The binder covers a surface of beta strands on NapD, a chaperone from Halieaceae. Valine, isoleucine, leucine and tyrosine side chains lie among small serines there, along with charged and other polar groups. The binder is a helical miniprotein of 83 residues that meets this surface with helices 1, 2 and 4.

Target sequence: MRLTRRALLRGDTAGGGVHISSLVVHCRPELIATIIPAIEALPDASVPEHSEAGKLVVLLETANEGAVMERISALEALSGVISVALVYHQIDDETETELETGSHE

Starting binder: SRIEKLIKEALDLFDKKGVDSDEFAALAAFAMRVAKDSEDRIERILEEAVDVAKNSSKEEAERRIEEYMEEFKEIIEEARRNQ

Predicted starting complex, target first:
Amino acid sequence: MRLTRRALLRGDTAGGGVHISSLVVHCRPELIATIIPAIEALPDASVPEHSEAGKLVVLLETANEGAVMERISALEALSGVISVALVYHQIDDETETELETGSHE
Amino acid sequence: SRIEKLIKEALDLFDKKGVDSDEFAALAAFAMRVAKDSEDRIERILEEAVDVAKNSSKEEAERRIEEYMEEFKEIIEEARRNQ
């Protein structure tokens, strides 16, 4: 677990919002083609980029911190995954506004 | 996605140089996801990172990658505040 000490001390105070997390998943390089689709099948997960050495960048958009932990456990359980590290975590407060950047609604 | 290609290139080059780039790549991807209005700035940081990964000593690359991570955090916080 690579949550920052400051984020943990703040307790990720309860707020209605989407939890956005970025992770690094290290896997066996020969299994990248299998593991990426398995990650993308998880709720709220995507893999924007990876290295040929088997380092996968994963983004999660979840309803709460508990869901982040459940996704990390699921990733660690995938065959060929060596490690999962949470790098950055932030709550995006969606109760603040529903305006989109594209002037929609 | 020029930004996606730059992230992958920088990640591969830092790995080859032996510089830990895990946090850098994750922050760049986070910034790309949340800071649509800052794509030019993100792209410039990534272009500098690729240059550094190619042309600098390991020690200089380690110093510069921390500066880039702080810039990504600033971009992320600006995007959150403006949304």

All structures and binding outcomes here are computed predictions, and none comes from an experiment. Each design makes replacements in the current lead, which at first is the starting binder.

## Design 1: F30→K

Problem: What happens with F30→K in helix 2?

Solution: Predicted binding is much weaker. The phenylalanine rests against target I20, S21, S22 and Y88. Lysine keeps only I20, adding a hydrogen bond to its backbone, while binder A26 gains packing on target S22. These gains probably cannot make up for the broad ring.

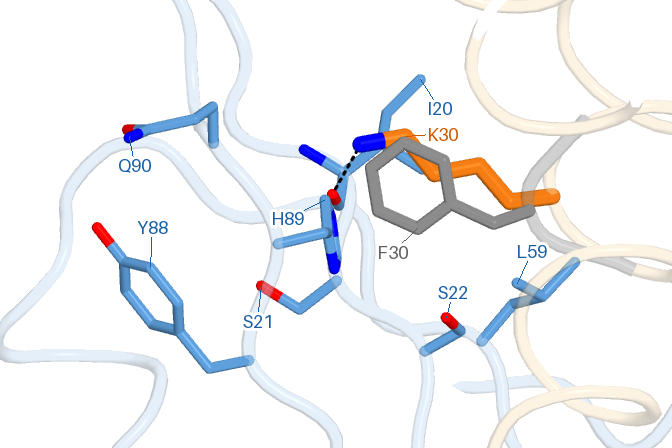
F30→K near target I20, S21, S22 and Y88, with the old side chain gray, the new one orange and target residues blue. Only one of the repeated predictions is pictured each time, with dashes for its possible hydrogen bonds; the text follows the consensus of the predictions, so the two can differ.

## Design 2: A25→Y/A26→L

Problem: How does helix 2 respond to A25→Y/A26→L?

Solution: The design is predicted to bind far worse. Binder A25 grazes target V57, while binder A26 sits on target V87 and makes a backbone hydrogen bond to target S22. With both enlarged, no reliable binding arrangement emerges. Crowding is plausible, though the two effects cannot be separated.

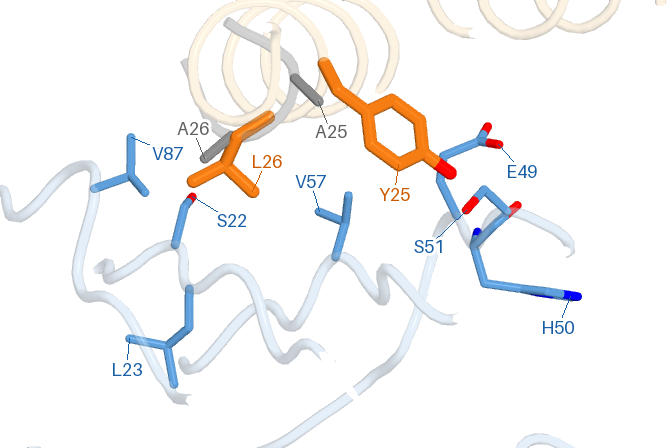
A25→Y/A26→L near target S22, V57 and V87.

## Design 3: A26→W

Problem: What does A26→W do alone?

Solution: It greatly weakens predicted binding, and the binder's placement becomes uncertain. Alanine's space beside target S22 and V87 seems too tight for tryptophan.

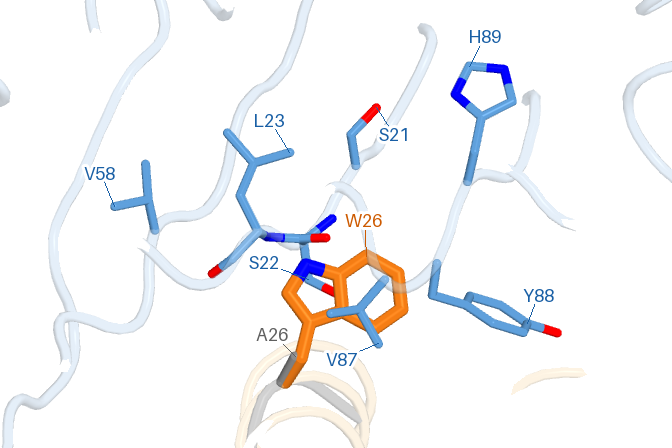
A26→W laid onto the earlier pose, near target S22, V87 and Y88.

## Design 4: E4→D/R80→I

Problem: What follows from E4→D/R80→I, in helices 1 and 4?

Solution: Predicted binding is weaker. The shorter aspartate loses packing on target E49 but stays near its negative charge. Isoleucine still touches target Q90 but cannot make arginine's hydrogen bond to the backbone of target I91. Either loss could matter.

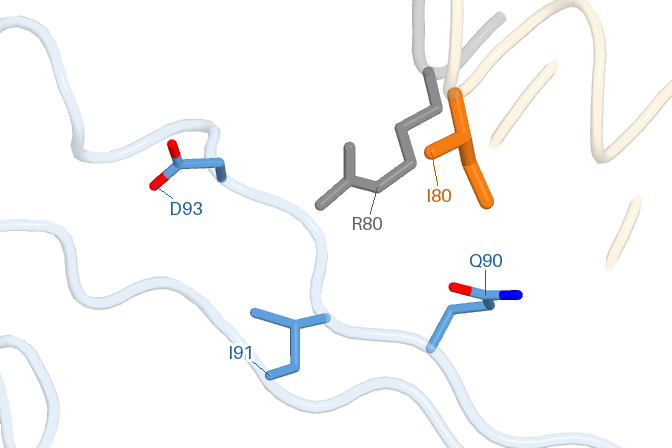
R80→I near target Q90 and I91.

## Design 5: L11→K

Problem: How does L11→K in helix 1 fare?

Solution: It is predicted to bind about as well. Leucine lies against target S51, whereas lysine only brushes target E49, S51 and K55. Binder K8 loses its hydrogen bond to the target's H50 backbone, but binder A29 reaches target P48 and binder E4 escapes the nearby charge of target E49. These shifts may cancel, and the replacement is not kept.

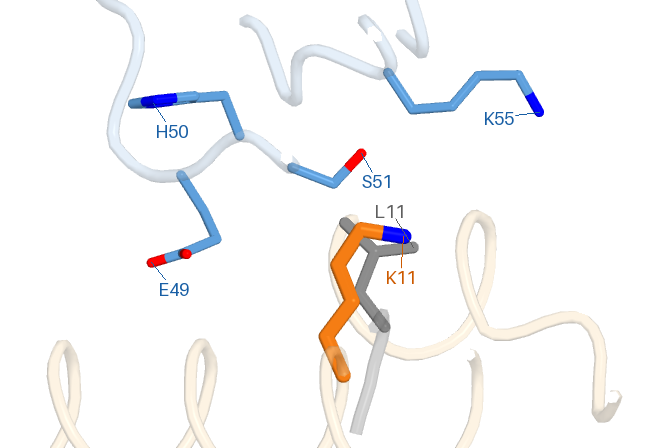
L11→K near target E49, S51 and K55.

## Design 6: A26→M

Problem: What about A26→M, which brings a flexible side chain?

Solution: Predicted binding is far weaker, with no dependable model of the complex. Even an unbranched chain appears too large for alanine's place against target V87.

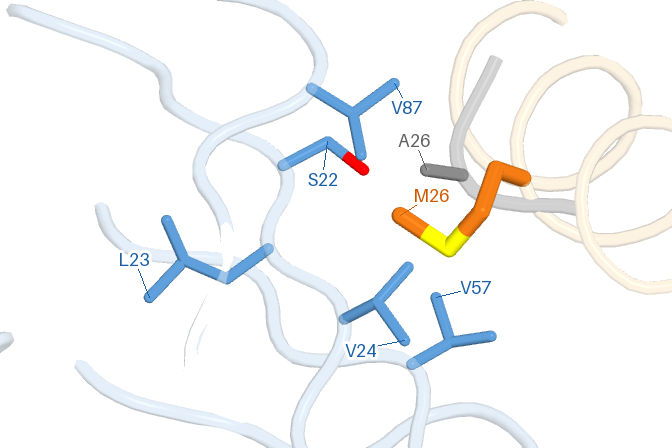
A26→M near target S22, V24 and V87.

## Design 7: R33→V

Problem: What is the effect of R33→V in helix 2?

Solution: This design is predicted to bind worse. Arginine lies along target L59 and forms a salt bridge with target E61. The short, neutral valine loses the bridge and scarcely reaches L59, though this does not establish the cause.

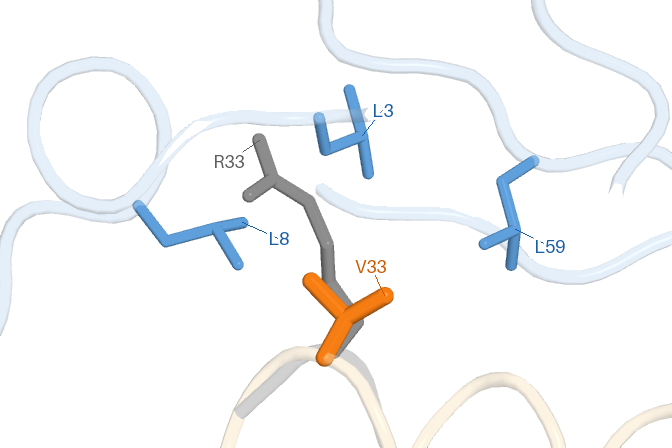
R33→V near target L59, with the old binder laid onto the new pose.

## Design 8: A26→I/F30→K

Problem: What comes of the pair A26→I/F30→K?

Solution: Much weaker binding is predicted. The original residues touch target I20, S21, S22, V87 and Y88, but the new binder cannot be placed reliably. F30→K is harmful alone, so isoleucine's share is unknown.

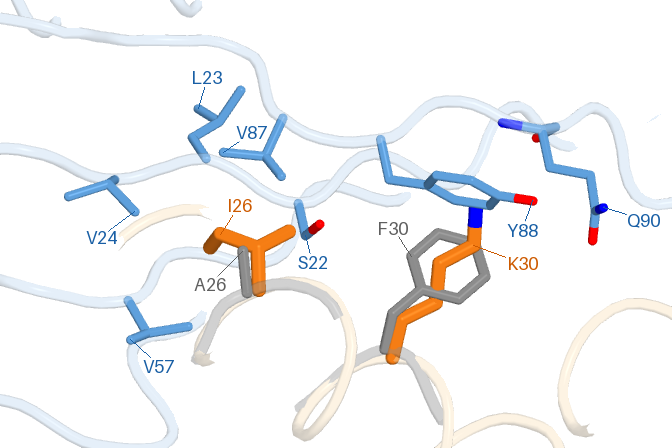
A26→I/F30→K laid onto the earlier pose, near target S22, V87 and Y88.

## Design 9: E4→M

Problem: What does E4→M do in helix 1?

Solution: Predicted binding is stronger, and this becomes the current lead. Glutamate puts a negative charge beside target E49. Methionine keeps the packing on E49 and extends it to target P48. Relief of repulsion and the added contact probably both help.

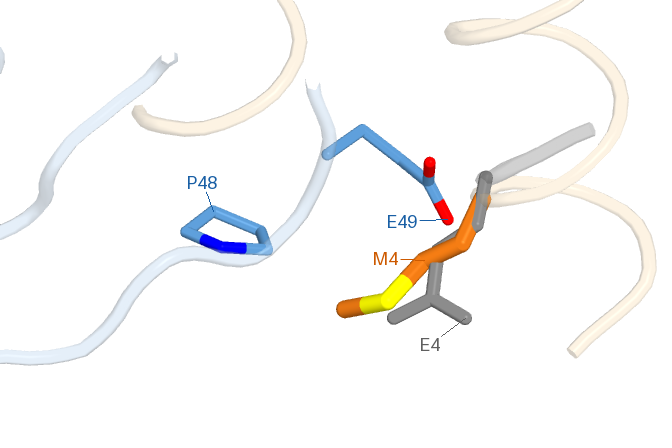
E4→M near target P48 and E49.

## Design 10: F30→H

Problem: How does F30→H, one ring for another, compare?

Solution: Predicted binding is about the same, so the current lead stays. Histidine preserves the packing on target I20, S21, S22, Y88 and Q90 and adds hydrogen bonds to S22 and Q90. Binder L27 gains target V87, but binder A26 loses its bond to target S22 and binder R80 its packing on target Q90. The exchange may be even.

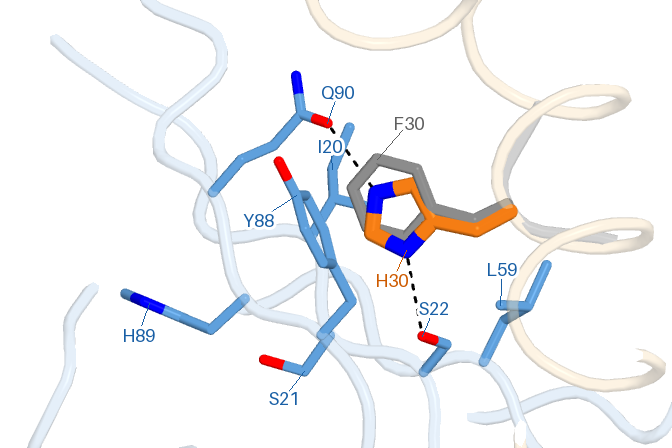
F30→H near target S22, Y88 and Q90.

## Design 11: R33→Y

Problem: What happens with R33→Y?

Solution: The binder is predicted to bind much worse. Tyrosine still touches target I20 and L59, but a hydrogen bond replaces the salt bridge and packing with target E61. A rigid ring may fit poorly here, though the contacts hardly explain so large a drop.

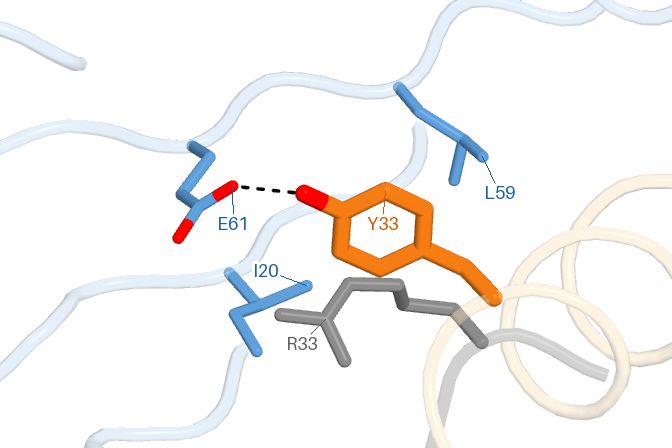
R33→Y near target I20, L59 and E61.

## Design 12: L27→F

Problem: What does L27→F bring to helix 2?

Solution: Predicted binding is essentially unchanged, and leucine stays. Phenylalanine adds target V87 to the existing contact with target Y88. Perhaps offsetting this, binder V34 loses target I20 and binder I76 loses target Y88.

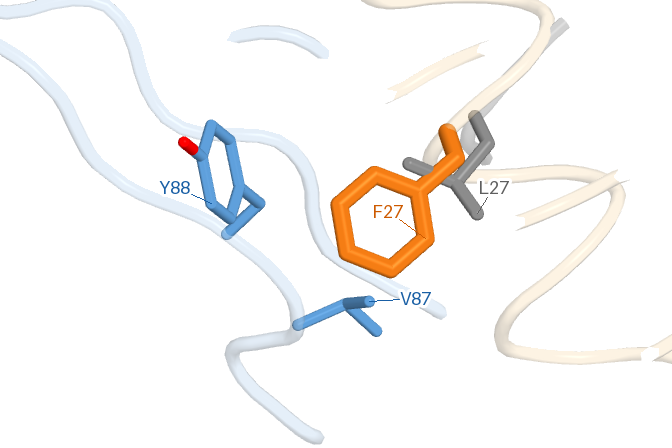
L27→F near target V87 and Y88.

## Design 13: L11→M

Problem: How does L11→M fare?

Solution: It is predicted to bind better and joins M4 in the current lead. Both side chains rest on target H50 and S51, so the contacts do not explain the gain. Flexible methionine may simply fit more comfortably.

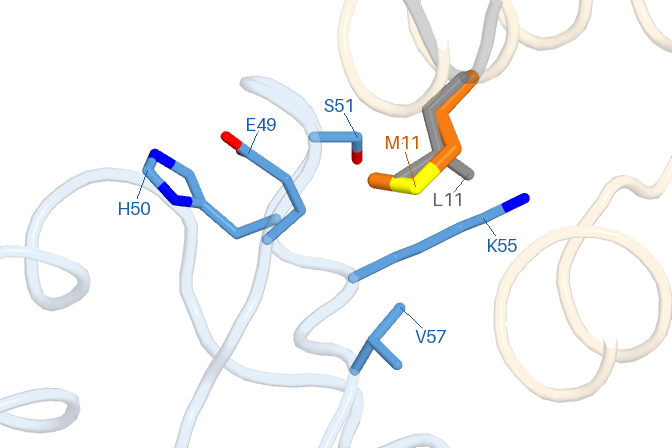
L11→M near target H50, S51, K55 and V57.

## Design 14: A25→L/A26→F

Problem: What follows from A25→L/A26→F?

Solution: Predicted binding weakens sharply. The alanines' close approach to target V57, S22 and V87 gives way to an uncertain arrangement. Crowding is again likely, although position 25 is not tested alone.

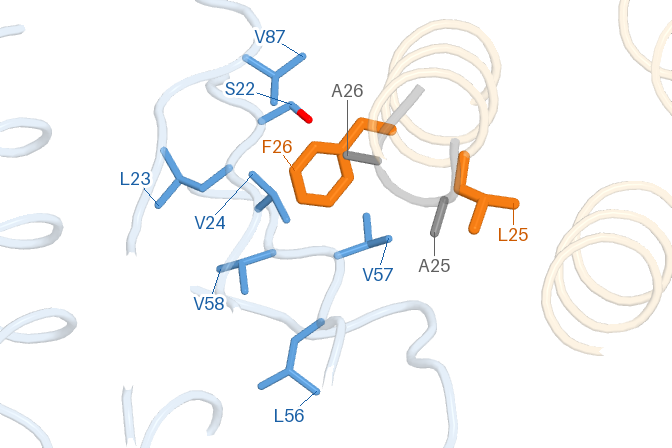
A25→L/A26→F near target S22, V57 and V87.

## Design 15: A26→M

Problem: How does A26→M behave now that the binder carries M4 and M11?

Solution: It is again predicted to bind far worse, without a trustworthy placement. The helix 1 replacements apparently create no extra room beside target S22 and V87.

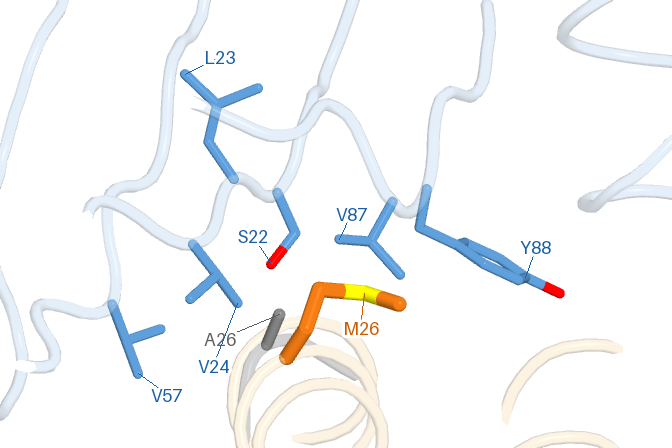
A26→M near target S22, V57 and V87.

## Design 16: M11→Q/R80→K

Problem: What is the effect of M11→Q/R80→K?

Solution: Weaker binding is predicted. Glutamine retains target S51 but loses target H50. Lysine keeps target Q90 and adds a hydrogen bond to the target's I91 backbone, while binder E77 gains one to target Y88. Lost methionine packing could outweigh these bonds, but neither replacement is isolated.

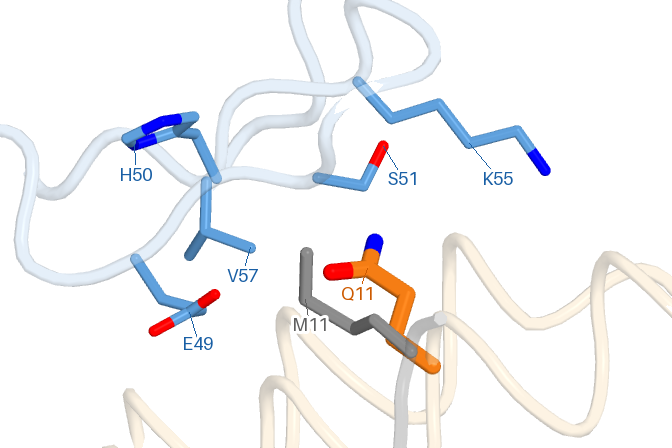
M11→Q near target H50 and S51.

## Design 17: I7→L/F30→H

Problem: What comes of I7→L/F30→H, in helices 1 and 2?

Solution: The pair is predicted to bind better, and both enter the current lead. Leucine touches target E49 as isoleucine does. Histidine keeps most of the ring packing and forms hydrogen bonds with target S22 and Q90, while binder A26 and R80 again lose their respective bond and packing with those residues. F30→H alone makes little difference in an earlier lead, so the gain may depend on binder L7 or on the combination.

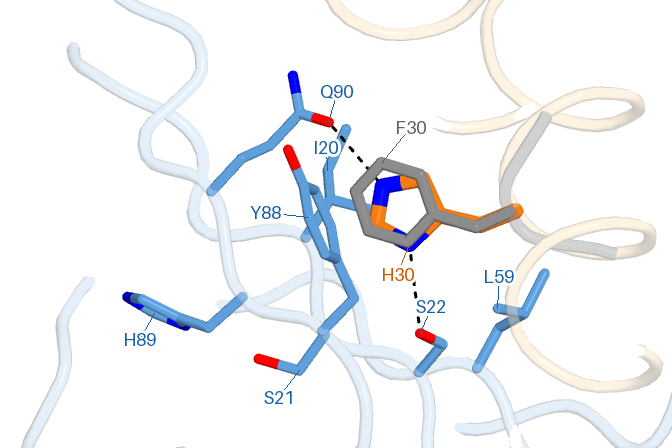
F30→H near target I20, S22, Y88 and Q90.

## Design 18: R33→A

Problem: What does R33→A do?

Solution: Predicted binding stays about level, and arginine is retained. Alanine gives up the salt bridge to target E61 and most contact with target L59. The bridge thus seems dispensable in this lead, and its loss alone is a doubtful explanation for the valine and tyrosine results.

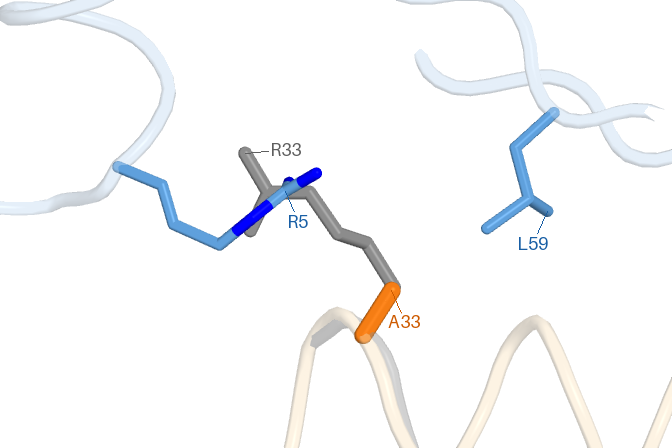
R33→A near target R5 and L59, with the old binder laid onto the new pose.

## Design 19: K73→Q/R80→N

Problem: How does helix 4 respond to K73→Q/R80→N?

Solution: The design is predicted to bind about equally well and is not kept. In the current lead, K73 only skims target Y88, and R80 skims target Q90 and I91. Glutamine makes no lasting contact, while asparagine forms a hydrogen bond with target Q90. Both positions appear peripheral here.

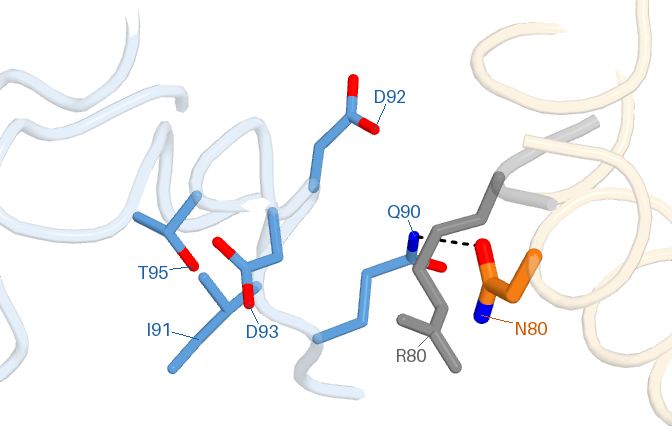
R80→N near target Q90, I91 and D92.

## What NapD wants from a binder

The best design overall is design 17, which carries E4→M/I7→L/L11→M/F30→H. It is predicted to bind far better than the starting binder, with a confidently modelled interface.

Final binder: SRIMKLLKEAMDLFDKKGVDSDEFAALAAHAMRVAKDSEDRIERILEEAVDVAKNSSKEEAERRIEEYMEEFKEIIEEARRNQ

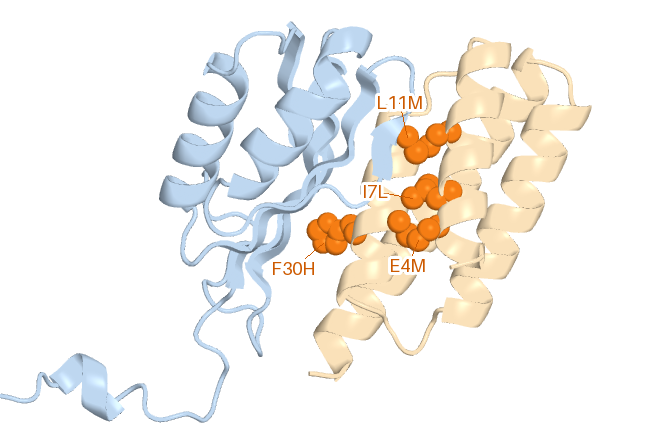
The final complex, with the target pale blue, the binder pale orange and side chains that differ from the start as orange spheres.

On binder helix 1, the predictions favor nonpolar side chains: methionine at 4 against target P48 and E49, leucine at 7 against target E49, and methionine at 11 across target H50, S51, K55 and V57. Opposite charges pair up around them, binder K8 with target E49 and binder D15 and D22 with target K55, though no replacement tests these.

On binder helix 2, they favor a small alanine at 26 against target V87 and a ring at 30 over target I20, S21, S22 and Y88. Phenylalanine and histidine both serve, and the best design pairs histidine with L7. Position 27 accepts leucine or phenylalanine, and position 33 accepts arginine or, in the final lead, alanine.

The predictions argue against an acidic residue at binder position 4, lysine at 30, and valine or tyrosine at 33. Most consistently, they argue against added bulk at 26, where the helix appears to need a close approach to the target's strands.